Target, the phosphocarrier protein HPr from Spirochaetota: MKIELTVINKSGLHAKPASLIVETASRFKNTKINIIKNSSTINAKSILGILSLEANQGTSLVFEANGREENEALQALKNLFDLHFGELPGGKP

Starting antibody Fv: VH: EVQLLESGGGLVQPGGSLRLSCAASGFTLSSSMMSWVRQAPGKGLEWVSAILSDRDRTYYADSVKGRFTISRDNSKNTLYLQMNSLRDEDTAVYYCAKFEKLGGGVFLGDWGQGTLVTVSS VL: DIQMTQSPSSLSASVGDRVTITCQASQDIDDILNWYQQRPGKAPKLLIFEATSLQTGVPSRFSGSGSGTDFTFTISSLQPEDIATYYCQQIQMLPLTFGQGTKLEIK

This is the structural model for those sequences.
């Protein structure tokens, strides 16, 4: 199951948003979650994987979830992106 | 084909400074994520620092934060570790290593042979 | 920080033996775990990533299993060239951390 999410926060996926993605994805222990950017695939439960995407503001990412919790996982990740990772207006780290 | 060659190790007194170099060949350093990993004599591996291919992003272990600086010179295809305020516990072989990605996994795929730093009075 | 604890610290085995090494994480790391081999006097070499996946060119006698907090590394039939220290590593969170290592010797 796949969803496309766009990085809207000004500073991109720096350490704080990356760790929030890891925390969110790691709640779903029976679901494999990957992030696809262009032709590169990384495990969403690895902070180094997410940081390696070097995703800036405006970058579109495909989240792929496979498992018992795939719908819940994609919805939780969508909510995280919709809230701009809890950052203030203007994308402050 | 990927090769990493560390240099710059040696004997230094506590409080001193050294700069380690890692000459890279067989790949473009500026497009790679790199790391320093150290190993004290007779001990295990300890992650020290990483630099992402986005050259503004660096990360450090707490034990070296504020004292060590990872950097690179893309024109020389060379990675650096500036080590300041050295302590006895910094004595180790320092490895330069390149991250690789495969199937969603990330790991240290290529390593140099290391350079020895000895911090002793 | 996530602490990684390996067991045993060292072991001796004969050629042909099945060897098992364990790694325990201080918190759930899903399958975000790598296994490295370091032969005497050499730099480490990746064998297994994501707990179970063999790197290209790694002999099939090596395998990994586990998820969550408990992980196992197995050599199905020990060969003389497998003399090394083996390390697990988590990369789920910074700082990246290694286990303390397991030194494997041939009897």
């Amino acid at each position: 199951m796949k969803i496309e999410l766009t990085v809207i926060n000004k500073s991109g996926l720096h350490a704080k948003p990356a760790s929030l993605i890891v925390e969110t994805a790691s709640r779903f222990k029976n679901t494999k979650i990957n992030i696809i950017k262009n032709s590169s695939t990384i495990n969403a439960k690895s902070i180094l994987g997410i940081l390696s995407l070097e995703a800036n503001q405006g970058t579109s990412l495909v989240f792929e979830a496979n498992g018992r919790e795939e719908n819940e996982a994609l919805q939780a990740l969508k909510n995280l992106f919709d809230l701009h990772f809890g950052e203030l207006p203007g994308g402050k780290p | 084909e990927v090769q990493l060659l560390e240099s710059g190790g040696g004997l230094v007194q506590p409080g001193g400074s050294l700069r380690l170099s890692c000459a890279a060949s067989g790949f473009t350093l500026s497009s790679s994520m790199m790391s320093w990993v150290r190993q004290a004599p007779g001990k295990g591996l300890e992650w020290v620092s990483a630099i992402l291919s986005d050259r503004d992003r660096t990360y450090y272990a707490d034990s070296v934060k504020g004292r060590f600086t990872i950097s690179r010179d893309n024109s020389k295809n060379t990675l650096y570790l500036q080590m300041n305020s050295l302590r006895d516990e910094d004595t180790a072989v320092y490895y330069c290593a390149k991250f690789e990605k495969l199937g969603g996994g990330v790991f240290l795929g290529d390593w140099g042979q290391g350079t020895l730093v000895t911090v002793s009075s | 920080d996530i602490q990684m604890t390996q067991s045993p610290s060292s072991l001796s085995a004969s050629v042909g033996d099945r060897v098992t090494i364990t790694c325990q994480a201080s918190q759930d790391i899903d399958d975000i775990l790598n296994w490295y081999q370091q032969r005497p006097g050499k730099a480490p070499k990746l064998l297994i990533f994501e707990a179970t996946s063999l790197q290209t060119g790694v002999p099939s006698r090596f395998s990994g299993s586990g998820s969550g907090t408990d992980f196992t590394f197995t050599i199905s039939s020990l060969q003389p060239e497998d003399i090394a220290t083996y390390y697990c590593q988590q990369i789920q969170m910074l700082p990246l951390t290694f286990g303390q290592g397991t030194k494997l010797e041939i009897k």

The site centred on a helix bearing Ile47, Leu48, Leu51 and Ser52, flanked by Glu54, a strand from Ser40 to Asn43, and loop residues Lys29 and Lys45. Antibody residues carry VH or VL and are numbered sequentially along each chain; all others belong to the target. Every structure and outcome here was computed, not measured. The starting Fv was the first lead.

Grafting VH Val106 to Pro and VL Glu50 to Asp onto it loosened its predicted grip. In CDR-H3, proline kept valine's contact with Leu48 and added Gly49. In CDR-L2, aspartate lost glutamate's hydrogen bond to Asn43, perhaps because it was too short.

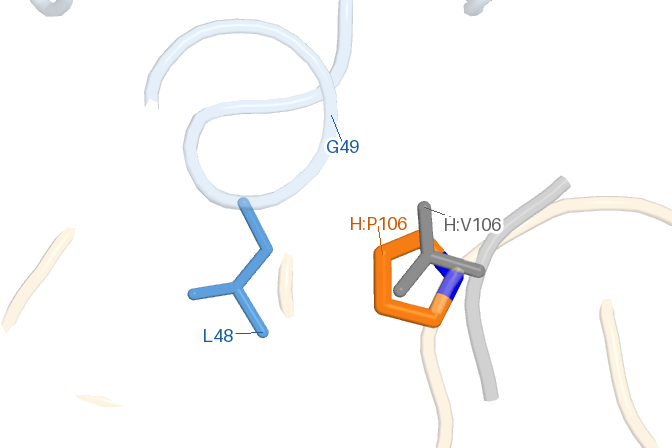
VH Val106 to Pro near Leu48 and Gly49, with the old side chain gray, the new one orange and target residues blue. The close-ups each come from a single predicted structure, whose polar contacts are dashed; only those that persist from model to model count as bonds in the text.

The variant with VH Met33 to Ala, VL Asp30 to Glu and VL Glu50 to Tyr looked like a large step backward in the model. Alanine gave up methionine's contact with Ser52 at CDR-H1, and tyrosine touched Asn43 without hydrogen bonding. The Lys45 salt bridge survived, making the other substitutions likelier culprits.

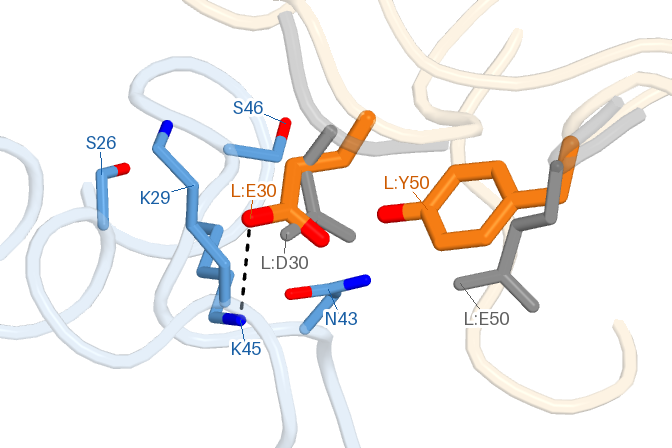
VL Asp30 to Glu and VL Glu50 to Tyr, with Asn43 and Lys45.

For VH Met33 to Arg with VH Arg57 to Tyr, the forecast was much worse binding. Arginine bonded to the Ser52 backbone and formed a salt bridge with Glu54, while tyrosine, in CDR-H2, firmed up a glancing contact with His14. However, VH Ser53 lost its backbone bond to Glu54 and VL Glu50 its bond to Asn43. New contacts may have displaced useful ones.

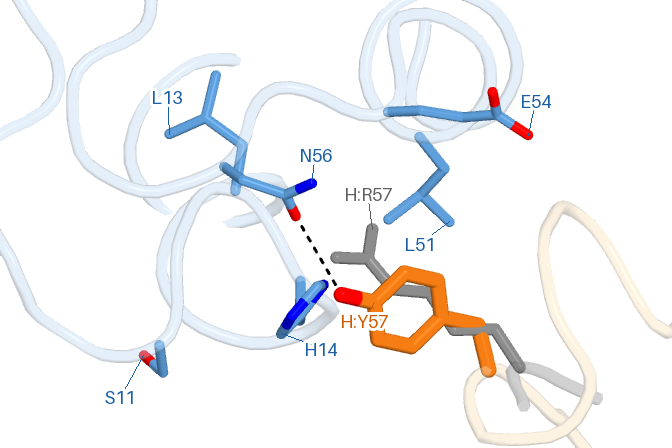
VH Arg57 to Tyr, with Leu13, His14 and Asn56.

Combining VH Tyr59 to Ile, VL Asp28 to Met and VL Asp31 to Phe greatly weakened the predicted interaction. Isoleucine only grazed Leu51, where tyrosine had rested. In CDR-L1, phenylalanine settled against Asn43, but uncharged methionine forfeited the Lys29 salt bridge, plausibly a poor trade.

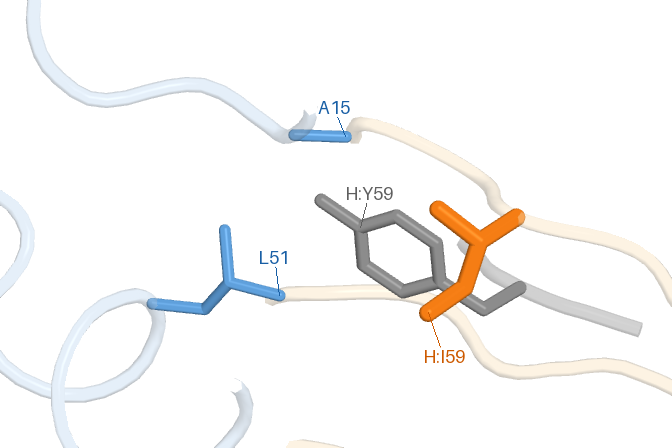
VH Tyr59 to Ile, with Ala15 and Leu51.

Adding VH Leu52 to Thr and VH Arg55 to Leu tightened the modelled grip, and this variant became the current lead. Threonine exchanged a Leu51 contact for a hydrogen bond to Glu54. Leucine lay against Glu54 and bonded to it through the backbone, where arginine had made no lasting contact. VH Arg57 also engaged Leu13 and His14, suggesting a better-seated CDR-H2.

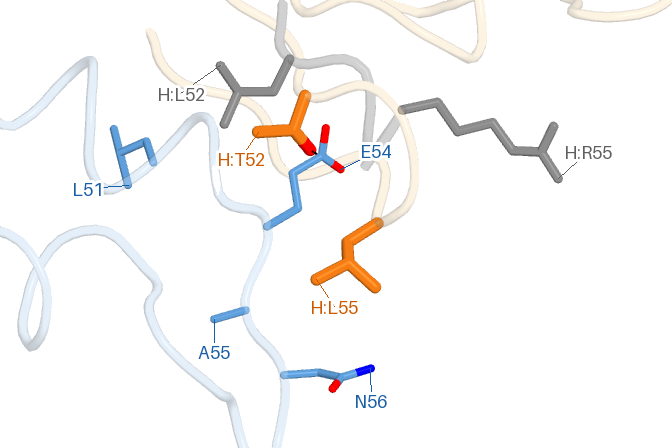
VH Leu52 to Thr and VH Arg55 to Leu, with Leu51 and Glu54.

The variant with VH Arg57 to Ser, VL Gln92 to Val and VL Leu94 to Phe looked far weaker in prediction. Serine lost arginine's bonds to the backbone of Ser11, Leu13 and Ala55. In CDR-L3, valine kept the backbone bond to Ile47 but lost Val22 and the Ser26 hydrogen bond. Phenylalanine's added contact with Leu48 apparently could not compensate.

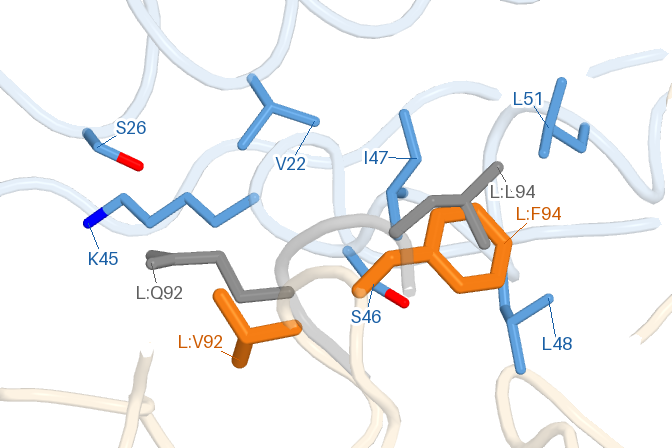
VL Gln92 to Val and VL Leu94 to Phe, with Val22, Ser26, Ile47 and Leu48.

The short version for VH Ser53 to Asp, VL Asp30 to Met and VL Ile91 to Leu was much poorer expected binding. Aspartate replaced serine's side-chain hydrogen bond to Glu54 with a nearby like charge, and methionine lost the Lys45 salt bridge. Leucine reproduced isoleucine's contacts, so electrostatics seemed the likelier cause.

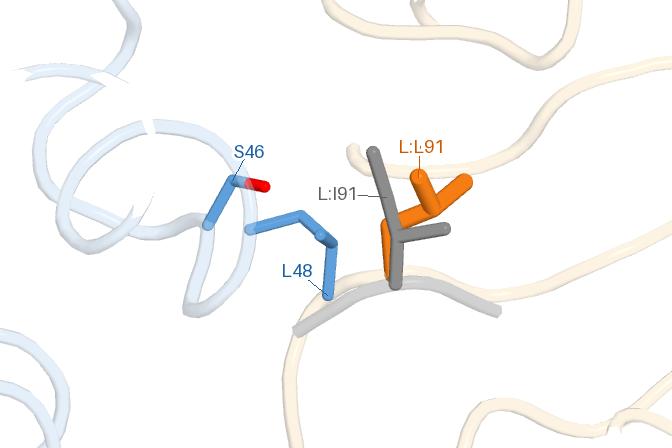
VL Ile91 to Leu, with Ser46 and Leu48.

Together, VH Met33 to His and VH Lys101 to Tyr sharply weakened the computed interaction. Histidine bonded to Ser52 and Glu54 but lost methionine's contact with Leu48. Tyrosine, in CDR-H3, bonded to Ser52 in place of lysine's partner, Ser40. Crowding polar rings around Ser52 may have been unfavorable.

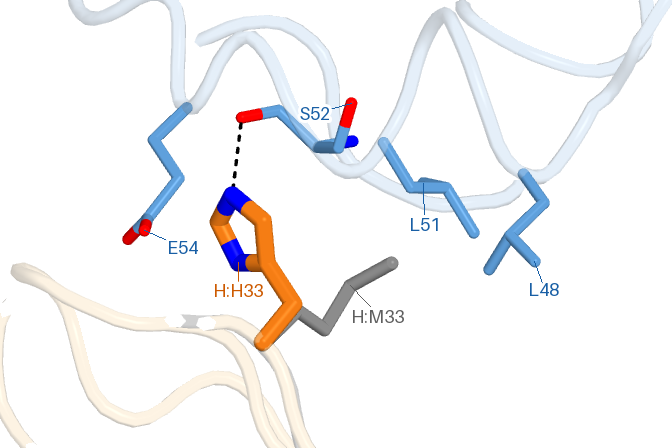
VH Met33 to His, with Leu48, Ser52 and Glu54.

Putting VH Ser53 to His and VH Lys101 to Leu into the current lead loosened its predicted hold. Histidine still hydrogen bonded to Glu54, though the backbone bond went. Leucine, lacking lysine's amine, lost the Ser40 bond and only brushed Ile42 and Ser52.

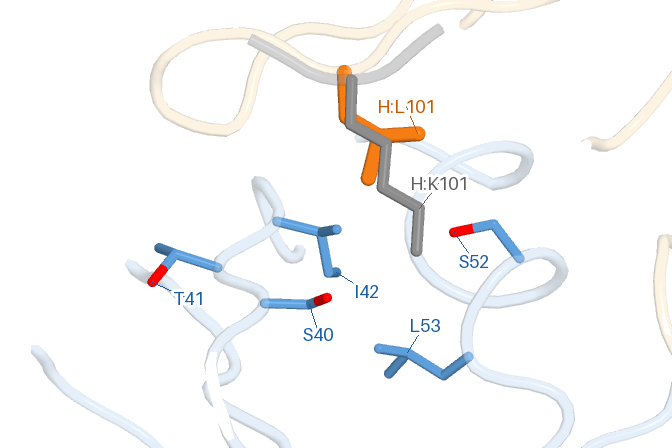
VH Lys101 to Leu, with Ser40, Ile42 and Ser52.

VH Lys101 to Leu, this time with VL Leu96 to Trp, looked like a major setback in the model. Leucine met Ile42 but again lost Ser40. Tryptophan spread from Leu48 onto Ile47 and Leu51, while VL Leu94 lost Leu51, hinting that the ring crowded its neighbor.

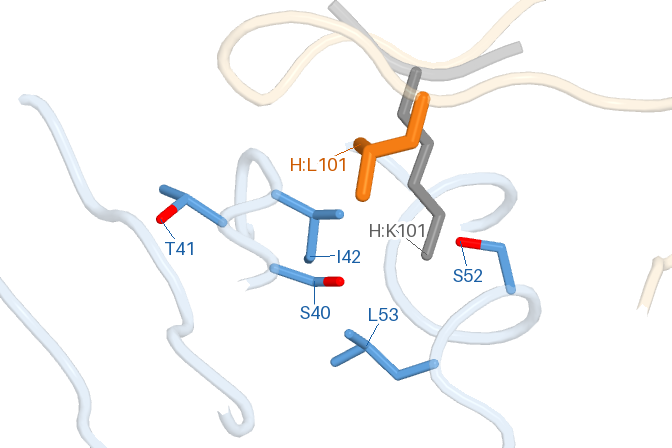
VH Lys101 to Leu, with Ser40, Thr41 and Ile42.

For VH Phe99 to Met with VH Val106 to Ile, the prediction was worse binding. Both CDR-H3 positions stayed against Leu48, and isoleucine added Gly49. The contacts did not explain the decline.

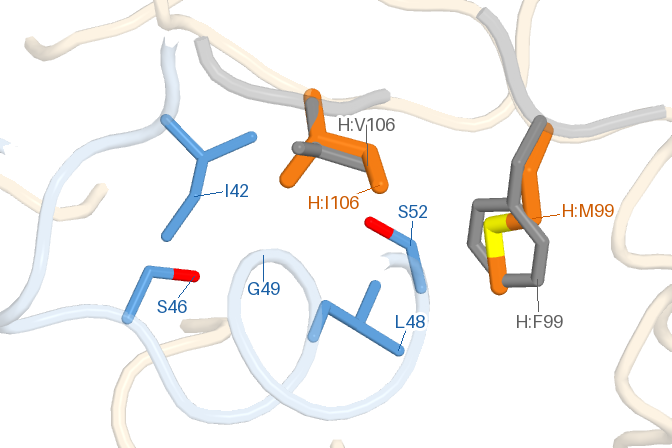
VH Phe99 to Met and VH Val106 to Ile, with Leu48 and Gly49.

The combination of VH Asp54 to Tyr, VH Tyr59 to Gly and VL Ile32 to Arg greatly weakened predicted binding. The model could not place this variant reliably, so its contacts were unknown. VL Ile32 had sat against Asn43, Lys45 and Ser46, where a long, positive side chain might fit badly.

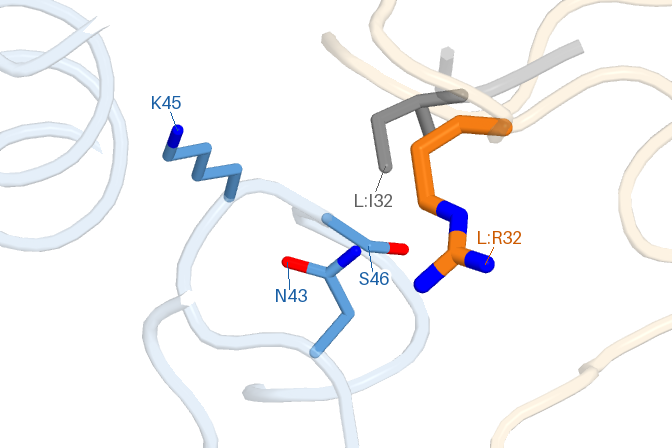
VL Ile32 to Arg, with Asn43, Lys45 and Ser46.

Grafting on VH Val106 to Met and VL Ile91 to Glu improved the predicted grip, giving a new current lead. The longer methionine kept Leu48 and reached Ser52. Glutamate retained the Leu48 contact and the Ile47 backbone bond but lost the bond to Ser46. VH Lys101 switched from Ser40 to the Thr41 backbone, and VH Arg57 gained Asn56. Neither substitution could be credited alone.

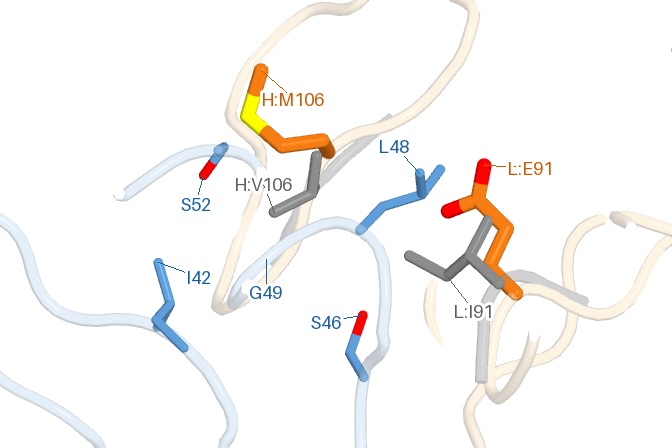
VL Ile91 to Glu and VH Val106 to Met, with Ser46, Leu48 and Ser52.

The variant with VH Asp54 to Arg and VH Tyr59 to Gly looked like a wash in the model. Arginine kept the backbone bond to Glu54 and removed a like charge, while glycine abandoned Ala15 and Leu51. The effects may have cancelled, or both been small.

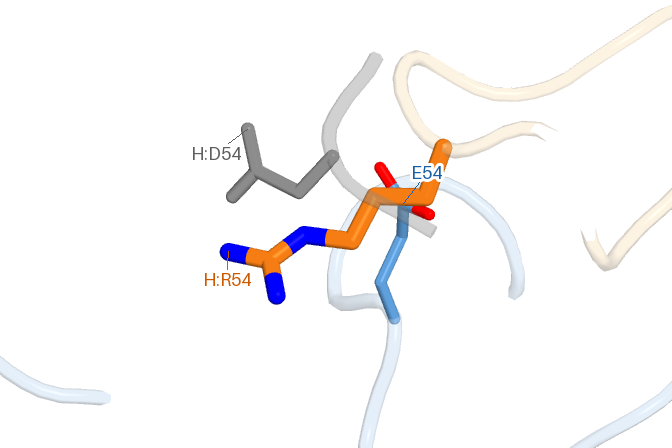
VH Asp54 to Arg, with Glu54.

With VH Leu55 to Gly, VH Gly104 to Lys and VL Glu91 to Val, expected binding hardly changed. Glycine lost Glu54, as did the hydrogen bonds from VH Thr52 and VH Asp54. Lysine, in CDR-H3, traded the Asn43 backbone bond for contact with Asn34, Thr41 and Ile42. Valine bonded through the backbone to Ser46 instead of Ile47. Gains and losses perhaps balanced.

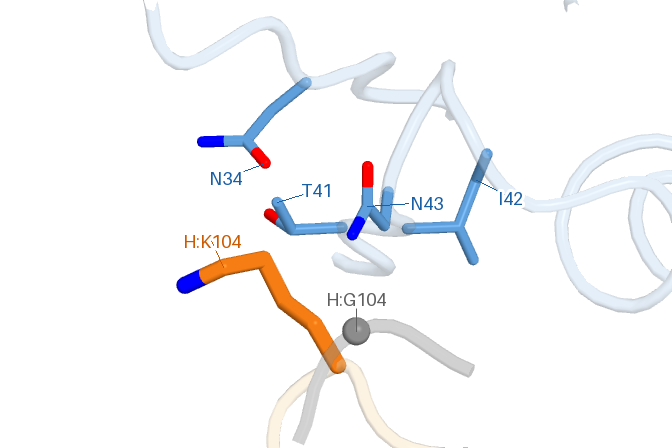
VH Gly104 to Lys, with Asn34, Thr41, Ile42 and Asn43.

Introducing VH Asp54 to His, VH Gly104 to Leu and VL Ile32 to Val strengthened the predicted interaction, and all were kept. Histidine removed the negative charge beside Glu54 while preserving the backbone bond. Leucine covered Thr41, Ile42 and Asn43 and retained glycine's backbone bond to Asn43. Valine touched Ser46 as isoleucine had. Charge relief and strand coverage could both have helped.

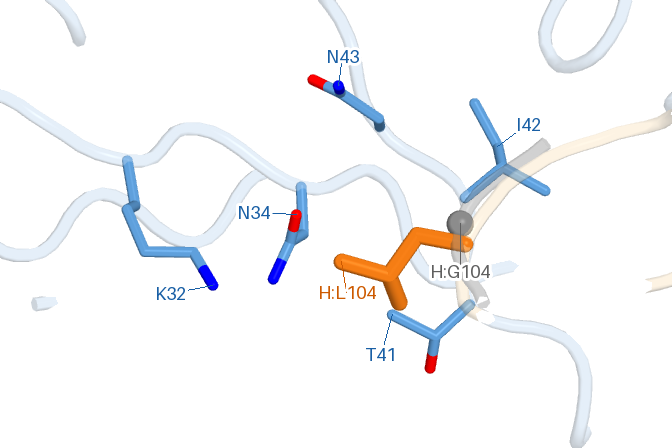
VH Gly104 to Leu, with Thr41, Ile42 and Asn43.

That variant was the best overall, with a confidently modelled interface and far better predicted binding than the start. It carried VH Thr52, VH His54, VH Leu55, VH Leu104, VH Met106, VL Val32 and VL Glu91.

Final Fv: VH: EVQLLESGGGLVQPGGSLRLSCAASGFTLSSSMMSWVRQAPGKGLEWVSAITSHLDRTYYADSVKGRFTISRDNSKNTLYLQMNSLRDEDTAVYYCAKFEKLGLGMFLGDWGQGTLVTVSS VL: DIQMTQSPSSLSASVGDRVTITCQASQDIDDVLNWYQQRPGKAPKLLIFEATSLQTGVPSRFSGSGSGTDFTFTISSLQPEDIATYYCQQEQMLPLTFGQGTKLEIK

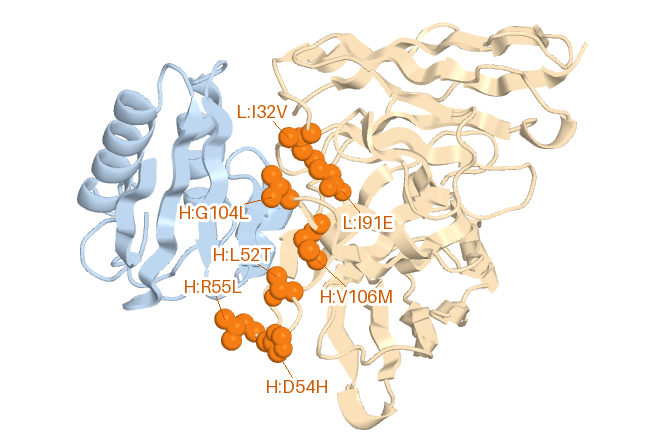
The final complex, with the target pale blue, the binder pale orange and side chains that differ from the start as orange spheres.

Substitutions always came in groups, so single-position preferences remained inferences. The predictions favored hydrophobic cover for the central helix: VH Met33, VH Phe99, VH Met106 and VL Leu96 around Leu48, and VL Leu94 against Ile47 and Leu51. Around Glu54 they favored the small hydroxyl donors VH Thr52 and VH Ser53, with backbone bonds and no neighboring acid. Along the strand they favored VH Lys101 as a donor and VH Leu104 for cover. Long polar side chains suited VH Arg57 and VL Gln92, acids suited VL Asp28 and VL Asp30 near Lys29 and Lys45, and a compact aliphatic suited VL position 32.

The predictions argued against replacing VH Met33 or VH Lys101, neutralizing those CDR-L1 acids, or forcing large rings into VL positions 94 and 96. Extra contacts often failed to pay when existing hydrogen bonds or salt bridges were lost.